User: What chemical problem does this site on a bacterial histidine phosphatase family protein pose for a 65-residue minibinder?

Target: MAAIKTLTLVRHAKSSWSDTHLSDRDRPLNKRGKRDAPEMGKRMLRHGIRPSLIISSPAKRAWSTAKLIAAEISYPIEFLQREDSLYHASLSEILGVIVAQDNRFNELMIVGHNPGMTDFANFLSPGLTNNLPTAGVVCVQINLDDWNLYEQPKTELLVYDYPKKGI

Starting binder: MTEKEKELINEALDYVLPMLEDGVITGEQWIDITVAYMMAYLRHNGLPADEKEVRKVTEELAKKR

Predicted complex (target, then binder):
Amino acid sequence: MAAIKTLTLVRHAKSSWSDTHLSDRDRPLNKRGKRDAPEMGKRMLRHGIRPSLIISSPAKRAWSTAKLIAAEISYPIEFLQREDSLYHASLSEILGVIVAQDNRFNELMIVGHNPGMTDFANFLSPGLTNNLPTAGVVCVQINLDDWNLYEQPKTELLVYDYPKKGI
Amino acid sequence: MTEKEKELINEALDYVLPMLEDGVITGEQWIDITVAYMMAYLRHNGLPADEKEVRKVTEELAKKR
Repeated sequence: MAAIKTLTLVRHAKSSWSDTHLSDRDRPLNKRGKRDAPEMGKRMLRHGIRPSLIISSPAKRAWSTAKLIAAEISYPIEFLQREDSLYHASLSEILGVIVAQDNRFNELMIVGHNPGMTDFANFLSPGLTNNLPTAGVVCVQINLDDWNLYEQPKTELLVYDYPKKGI
Repeated sequence: MTEKEKELINEALDYVLPMLEDGVITGEQWIDITVAYMMAYLRHNGLPADEKEVRKVTEELAKKR
């Protein structure tokens, strides 16, 4: 049987627009985002999501989301990776980051932005959503020996969750 | 390898260890994943990244558990 990879996509939690002097890159999480990110981390544990590597956009809102999730799942903060190419990354840029990863990692988590995250989620699971919500989580199982997603491998949706789901 | 780097290896071993205890991975995979963590850390931080040395130290530290 081919090896199994697991990929989790996370759109950063809700950010603040209140300080108009900050650059987009420096916009922080708002109060809701600071609550939602840890909550989604707790849900990830219940879903059995345990990434081998977390890679995040450098944007403050994405990096903060990744740090809050890492704390909830006890992921060692020093191994959290900041990847510049994930800042407002397209589908193809997200794909390039994943394909480059060490095959020994069996489970990746990517924290980034829409529309690229929604586009990538639909690439993995066609017709999933028109809009991945903030702090939204998509986890797929991928039937491949390595991270070469250019081969368009078979995937299986394991989790689609977000803060207000089931409310 | 520095004392900080050894501390990071121990931290990674501890993070991955529950997967081994739950039977999800083998002991060889525990070492492989930990080495991959450390190699990614070293490369990302522009530090010297000698995989043979990292693996040797990782195996030594894992034996103490």

Model: The helical binder has to cover hydrophobic side chains bordered by charges. The target presents Tyr75, Pro76, Phe79 and Phe105 alongside acidic Glu78 and basic Arg50, Arg82 and Arg104. All structures and binding effects described here come from computation, not laboratory measurement.

User: Each round mutates the reference, meaning the best binder so far. What is the expected outcome of p.Leu8Asp with p.Glu11Asp?

Model: Probably diminished binding. In helix 1, Leu8 rests against target Glu78 and Phe79, whereas Asp8 gives up that packing and brings a negative charge near Glu78. Asp11, like the glutamate, touches target Pro76 and lies near Glu78. Position 8 seems the likelier cause, though the mutations are not separated.

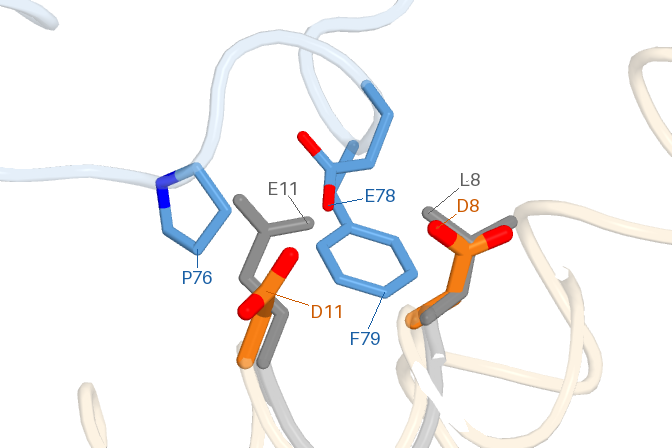
p.Leu8Asp and p.Glu11Asp near target Pro76, Glu78 and Phe79, with old side chains gray, new ones orange and target residues blue. These views use one predicted model apiece and draw its polar contacts as dashes; some don't hold up in repeat predictions, and the text doesn't count them.

User: How should p.Pro18Ser with p.Tyr37Leu compare with the reference?

Model: Binding is likely much impaired. Pro18 only grazes target Arg50, but Tyr37, in helix 2, hydrogen-bonds to the backbone of target Pro51 and Ser52 and meets Tyr75, Phe79 and Phe105. The variant cannot be placed reliably, so its contacts are unknown.

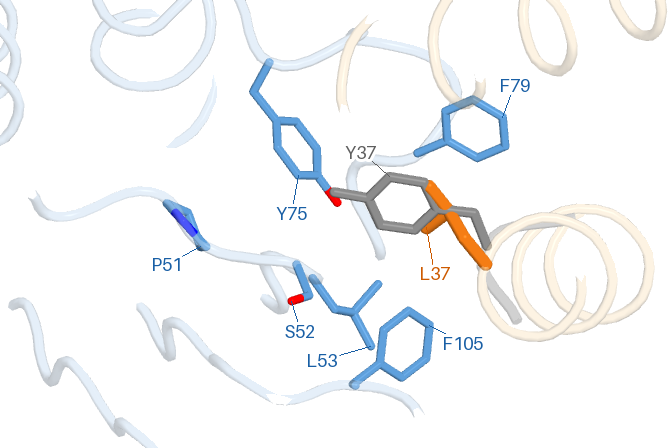
p.Tyr37Leu overlaid on the reference pose near target Ser52, Tyr75 and Phe79.

User: What does p.Pro18Ala with p.Tyr37Leu do to binding?

Model: It greatly impairs predicted binding, again leaving no dependable pose. Both pairs remove the Tyr37 hydroxyl and a proline that may shape helix 1, so neither loss can be blamed alone.

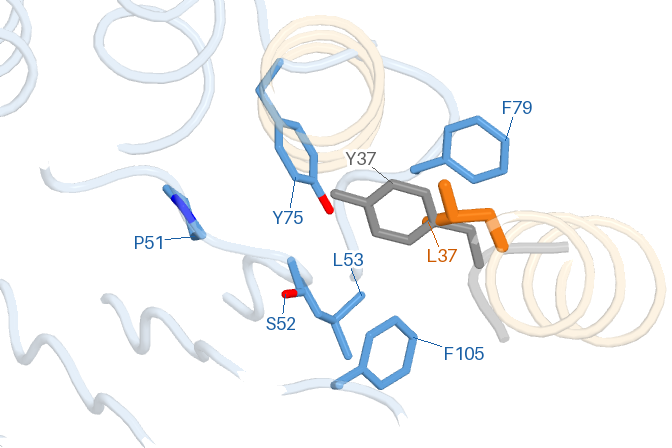
p.Tyr37Leu overlaid on the reference pose near target Pro51, Phe79 and Phe105.

User: Does the p.Ala40Gln variant gain or lose affinity?

Model: Predicted affinity is roughly preserved. Gln40 keeps alanine's contact with target Phe105 and adds a hydrogen bond to Gln81, which may only repay the cost of taking the amide out of water. The reference stays.

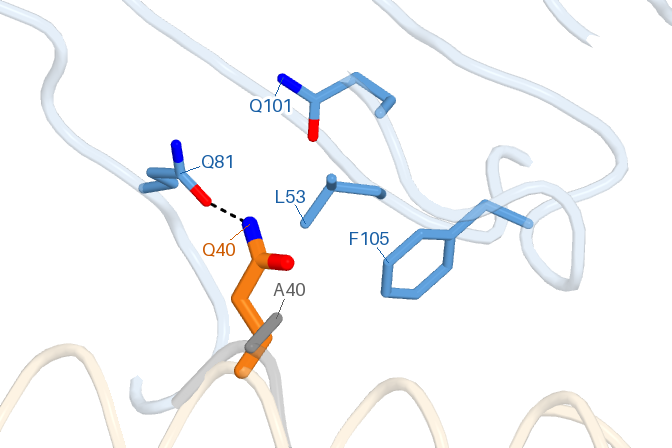
p.Ala40Gln beside target Gln81 and Phe105.

User: How does predicted affinity change with p.Ala12Thr?

Model: It falls. Both residues touch target Phe79 from helix 1, and binder Met38 now reaches that ring too. Threonine's branched, polar side chain may fit this spot less well, and it favors helices less than alanine does.

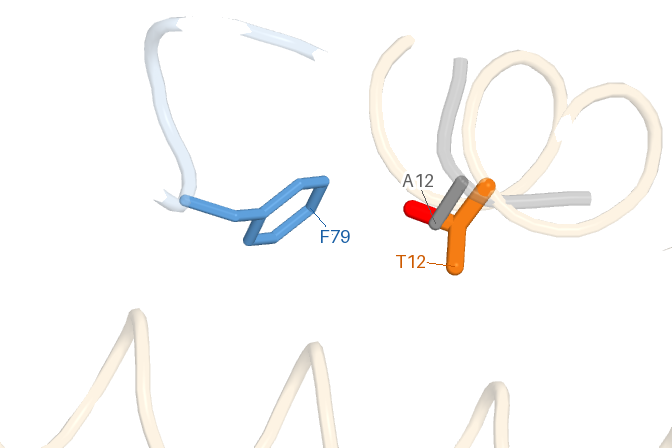
p.Ala12Thr beside target Phe79.

User: Would p.Asp22Leu with p.Ile33Val make binding worse or better?

Model: Better, by prediction, and both enter the reference. Position 22 has no persistent target contact either way. In helix 2, Ile33 brushes target Arg104 and Asn106, while Val33 brushes Arg104 and Phe105. Binder Met38 gains contact with target Phe79, but does so in poorer variants too, so the contacts leave this gain unexplained.

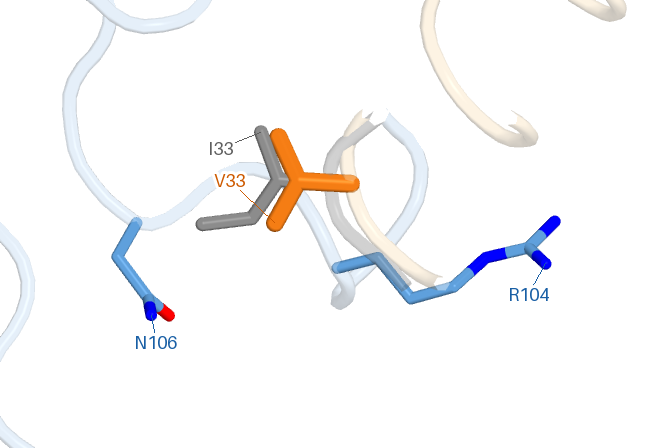
p.Ile33Val near target Arg104 and Asn106.

User: What outcome is expected from p.Ala12Leu?

Model: Probably weaker binding. Leu12 still touches target Phe79. Since polar threonine and hydrophobic leucine both trail alanine, the space beside that ring appears to suit a small residue.

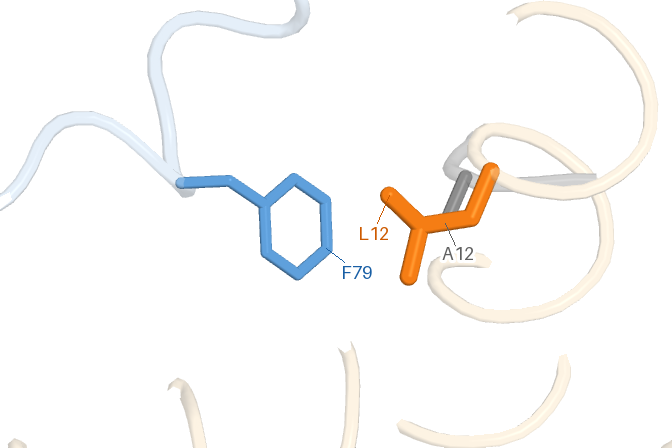
p.Ala12Leu beside target Phe79.

User: How should p.Leu8Ile with p.Tyr15Asn compare with the reference?

Model: Binding is likely far weaker, and no trustworthy pose emerges. Tyr15 lies across target Arg50, Ser74, Tyr75 and Pro76, with hydrogen bonds to Arg50 and the Pro51 backbone. Asparagine probably cannot span that surface, though isoleucine could also disturb the packing against target Glu78 and Phe79.

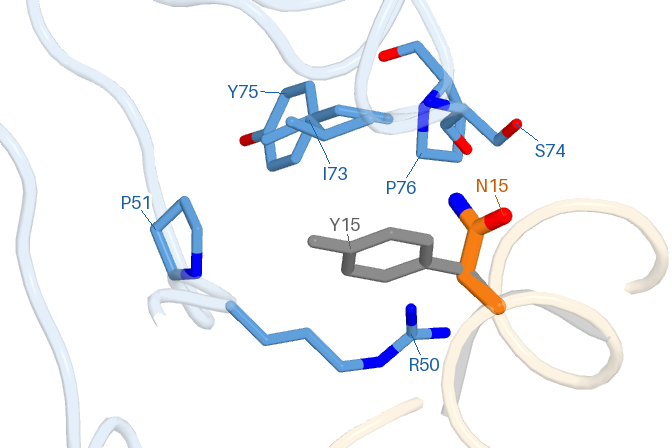
p.Tyr15Asn overlaid on the reference pose near target Arg50, Tyr75 and Pro76.

User: Explain what p.Met19Tyr with p.Tyr37Trp does.

Model: It leaves modelled binding about unchanged, so neither is kept. Unlike Met19 in this reference, Tyr19 settles against target Arg50 and hydrogen-bonds to its backbone. Trp37 retains tyrosine's contacts and adds target Pro76, while binder Met38 loses Phe79. Extra contacts need not make a better design.

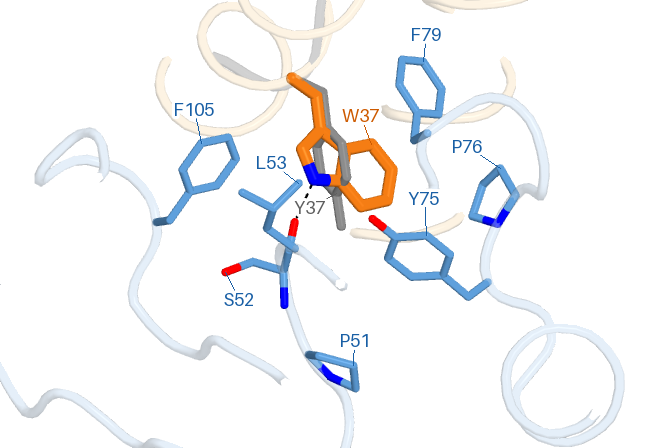
p.Tyr37Trp among target Ser52, Pro76, Phe79 and Phe105.

User: Does p.Ala36Ile with p.Met38Gln gain or lose affinity?

Model: Much predicted affinity is lost, and the binder's placement becomes uncertain. Ala36 sits against target Arg104 and Phe105, and Met38 against Phe79. Isoleucine may crowd the first patch, while glutamine may be too polar for the second.

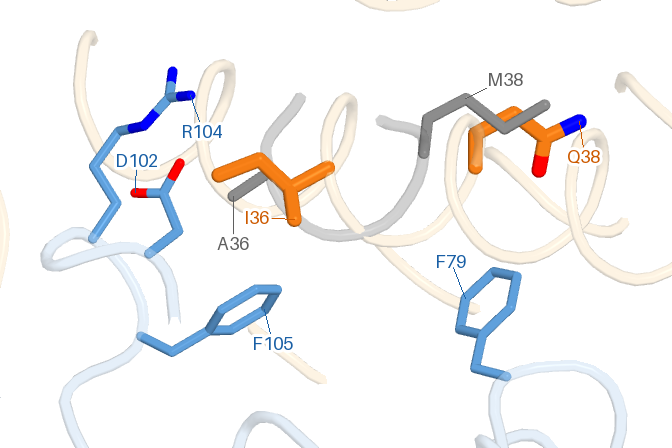
p.Ala36Ile and p.Met38Gln near target Phe79, Arg104 and Phe105.

User: Describe the affinity change from p.Val16Phe with p.His44Asn.

Model: Predicted affinity rises, and both are carried forward. Phe16 reaches target Ser52, where valine makes no lasting contact. Asn44 keeps histidine's contact with target Gln81 but not Arg82. Binder Glu11 gains target Pro76, and Tyr37 trades its Ser52 hydrogen bond for packing against Leu53 and Pro76. The new ring may fill a gap, but either mutation could be responsible.

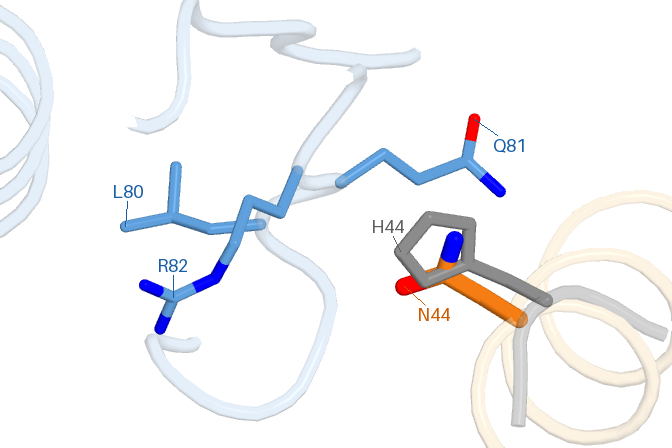
p.His44Asn beside target Leu80, Gln81 and Arg82.

User: Would p.Glu11Ala with p.Val33Gln make binding worse or better?

Model: Far worse, as modelled. Glu11 leans on target Pro76, which Ala11 hardly reaches. Gln33 exchanges valine's packing against target Phe105 for a hydrogen bond to Ser52. Binder Tyr37 and Tyr41 also lose target Pro76 and Glu78, respectively. The lost packing plausibly outweighs the new bond.

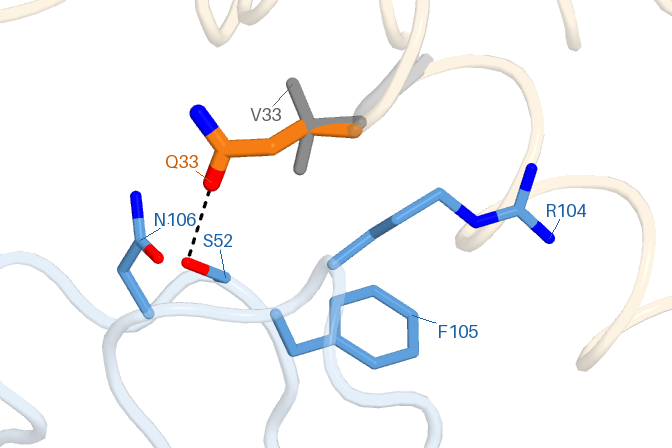
p.Val33Gln near target Ser52 and Phe105.

User: What is the expected outcome of p.Ala40His with p.Asn44Asp?

Model: Probably greatly diminished binding. Ala40 has a backbone hydrogen bond with target Gln81; His40 also bonds to Gln81 and touches Phe105. Asp44 only skims target Leu80 and Gln81, and binder Tyr37 loses Leu53. Glutamine's earlier tolerance at position 40 argues against size alone, leaving ring shape or the new charge as possible causes.

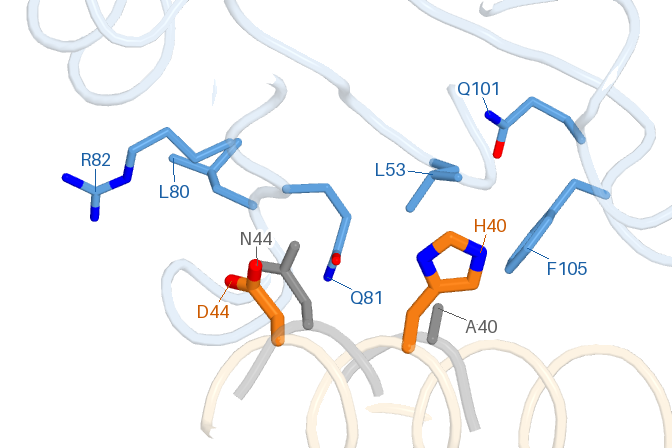
p.Ala40His and p.Asn44Asp near target Leu80, Gln81 and Phe105.

User: How should p.Asp32Gln with p.Asn44Trp compare with the reference?

Model: Binding is likely impaired. Trp44 keeps target Gln81 and adds packing and a backbone hydrogen bond at Arg82. Gln32 still touches target Arg104 but lacks aspartate's complementary charge, which may cost more than tryptophan supplies.

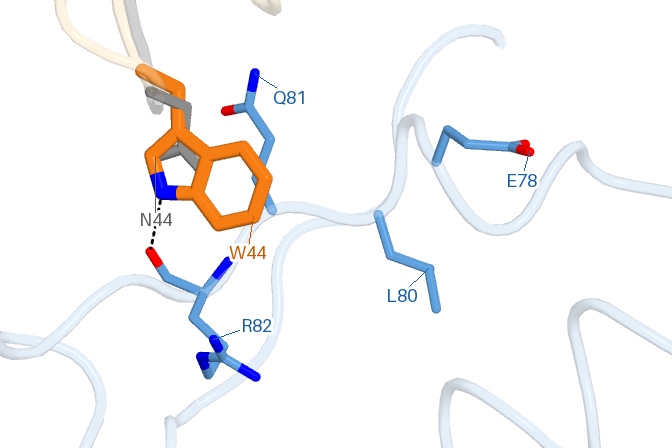
p.Asn44Trp beside target Gln81 and Arg82.

User: What does p.Leu8Phe do to binding?

Model: It impairs computed binding. Phe8 meets target Glu78 and Phe79 as leucine does, but binder Tyr37 loses Leu53 and Pro76. The larger, rigid ring may shift how the binder sits.

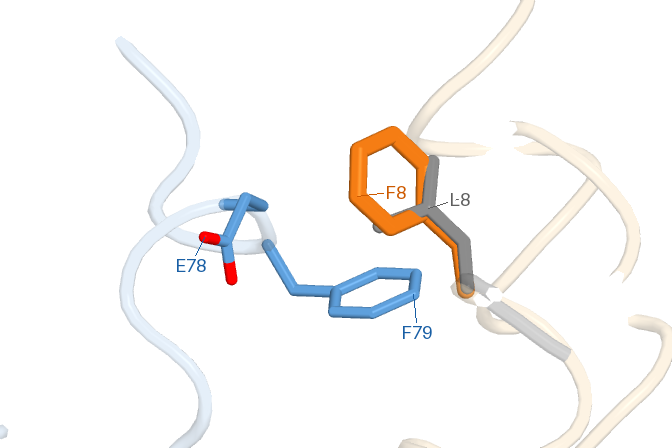
p.Leu8Phe beside target Glu78 and Phe79.

User: Does p.Glu11His with p.Tyr41Asp gain or lose affinity?

Model: Predicted affinity drops sharply, with no reliable bound arrangement. In the reference, Glu11 touches target Pro76, and Tyr41 covers Glu78 and Phe79. Aspartate would remove that aromatic cover and put an acid near an acid, although histidine may contribute too.

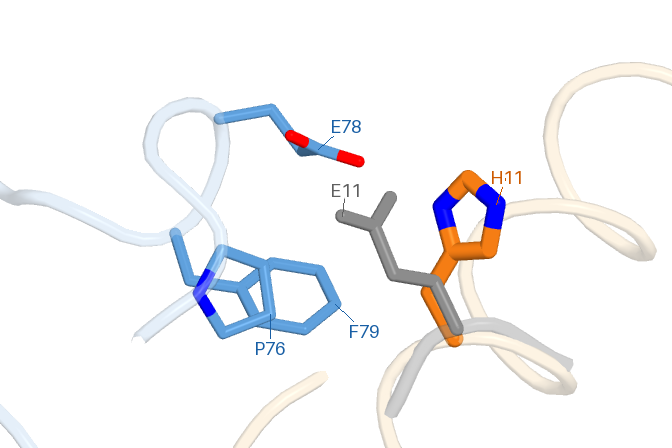
p.Glu11His near target Pro76, Glu78 and Phe79.

User: How does predicted affinity change with p.Asp32Tyr?

Model: It falls steeply. Tyr32 still lies against target Arg104, while binder Tyr37 loses Leu53. Both neutral replacements at position 32 occur in poorer designs, suggesting that negative charge beside the arginine matters.

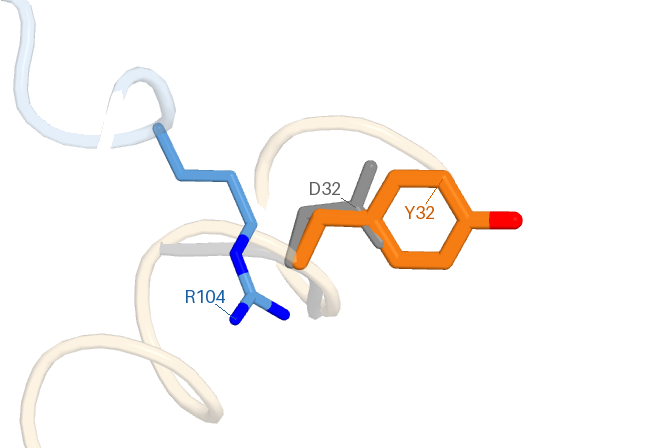
p.Asp32Tyr beside target Arg104.

User: Would p.Tyr37Leu alone make binding worse or better?

Model: Far better, by prediction, and it joins the reference. Tyr37 spreads over target Ser52, Leu53, Tyr75, Pro76, Phe79 and Phe105, whereas Leu37 touches just the phenylalanines. Leucine may fit them more comfortably, without burying a hydroxyl that no longer bonds to the target. Its earlier poor showings may reflect the accompanying Pro18 mutations, or a background in which tyrosine still makes hydrogen bonds.

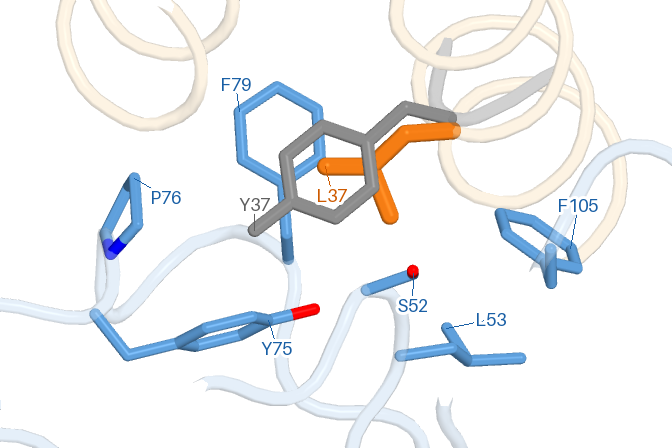
p.Tyr37Leu among target Ser52, Tyr75, Phe79 and Phe105.

User: What outcome is expected from p.Leu8Val with p.Leu37Tyr?

Model: Probably much weaker binding. Val8 keeps target Phe79 but loses Glu78, which now forms a salt bridge with binder Lys4 and lies near the like charge of binder Glu11. Tyr37 hydrogen-bonds to the target Ser52 backbone, while binder Met38 loses Phe79. Undoing Leu37 plausibly explains much of the decline, though valine may add to it.

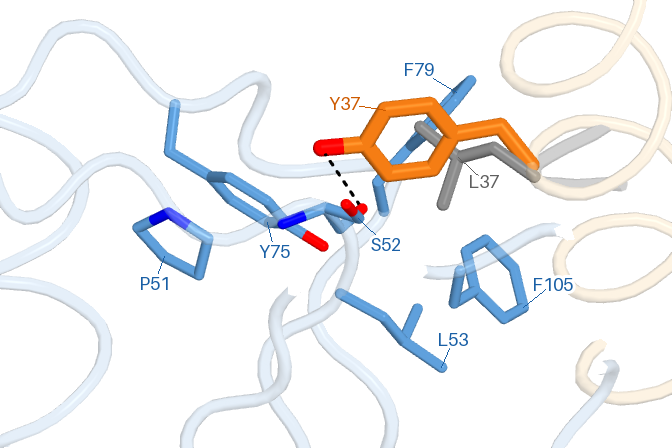
p.Leu37Tyr among target Ser52, Tyr75, Phe79 and Phe105.

User: Which design is best overall, and what does this target want?

Model: The best carries p.Val16Phe, p.Asp22Leu, p.Ile33Val, p.Tyr37Leu and p.His44Asn. It has a confidently modelled interface and is predicted to bind far better than the start.

Its sequence: MTEKEKELINEALDYFLPMLELGVITGEQWIDVTVALMMAYLRNNGLPADEKEVRKVTEELAKKR

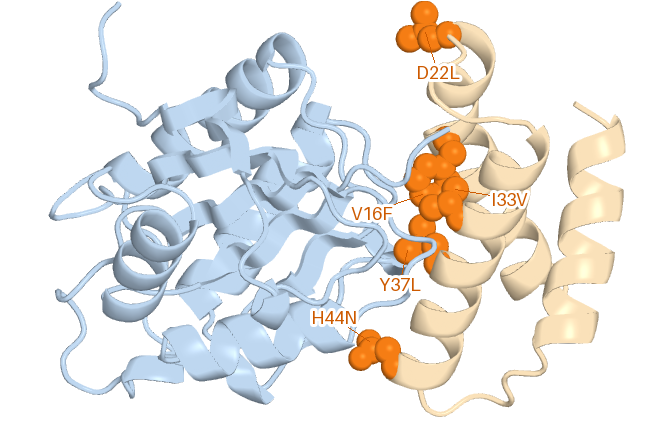
The final complex, with the target pale blue, the binder pale orange and side chains that differ from the start as orange spheres.

The predictions favor closely fitted hydrophobic cover for the target's two phenylalanines. Binder Leu8, a small Ala12, Met38 and Tyr41 surround Phe79, Ala36 meets Phe105, and Leu37 bridges the two rings. Alongside, binder Tyr15 spans the target's Arg50 and Pro76 loops, and Phe16 reaches Ser52. Target Arg104 appears to prefer acidic partners, with binder Asp32 against it and Glu51 forming a salt bridge.

Single mutations support Leu8, Ala12, Asp32 and Leu37, while the other preferences rest on paired mutations or contacts alone. The predictions argue against enlarging position 12, putting an aromatic ring at 8 or removing the acid at 32. More tentatively, they disfavor aspartate near target Glu78, replacing binder Pro18, and trading hydrophobic packing for a hydrogen bond.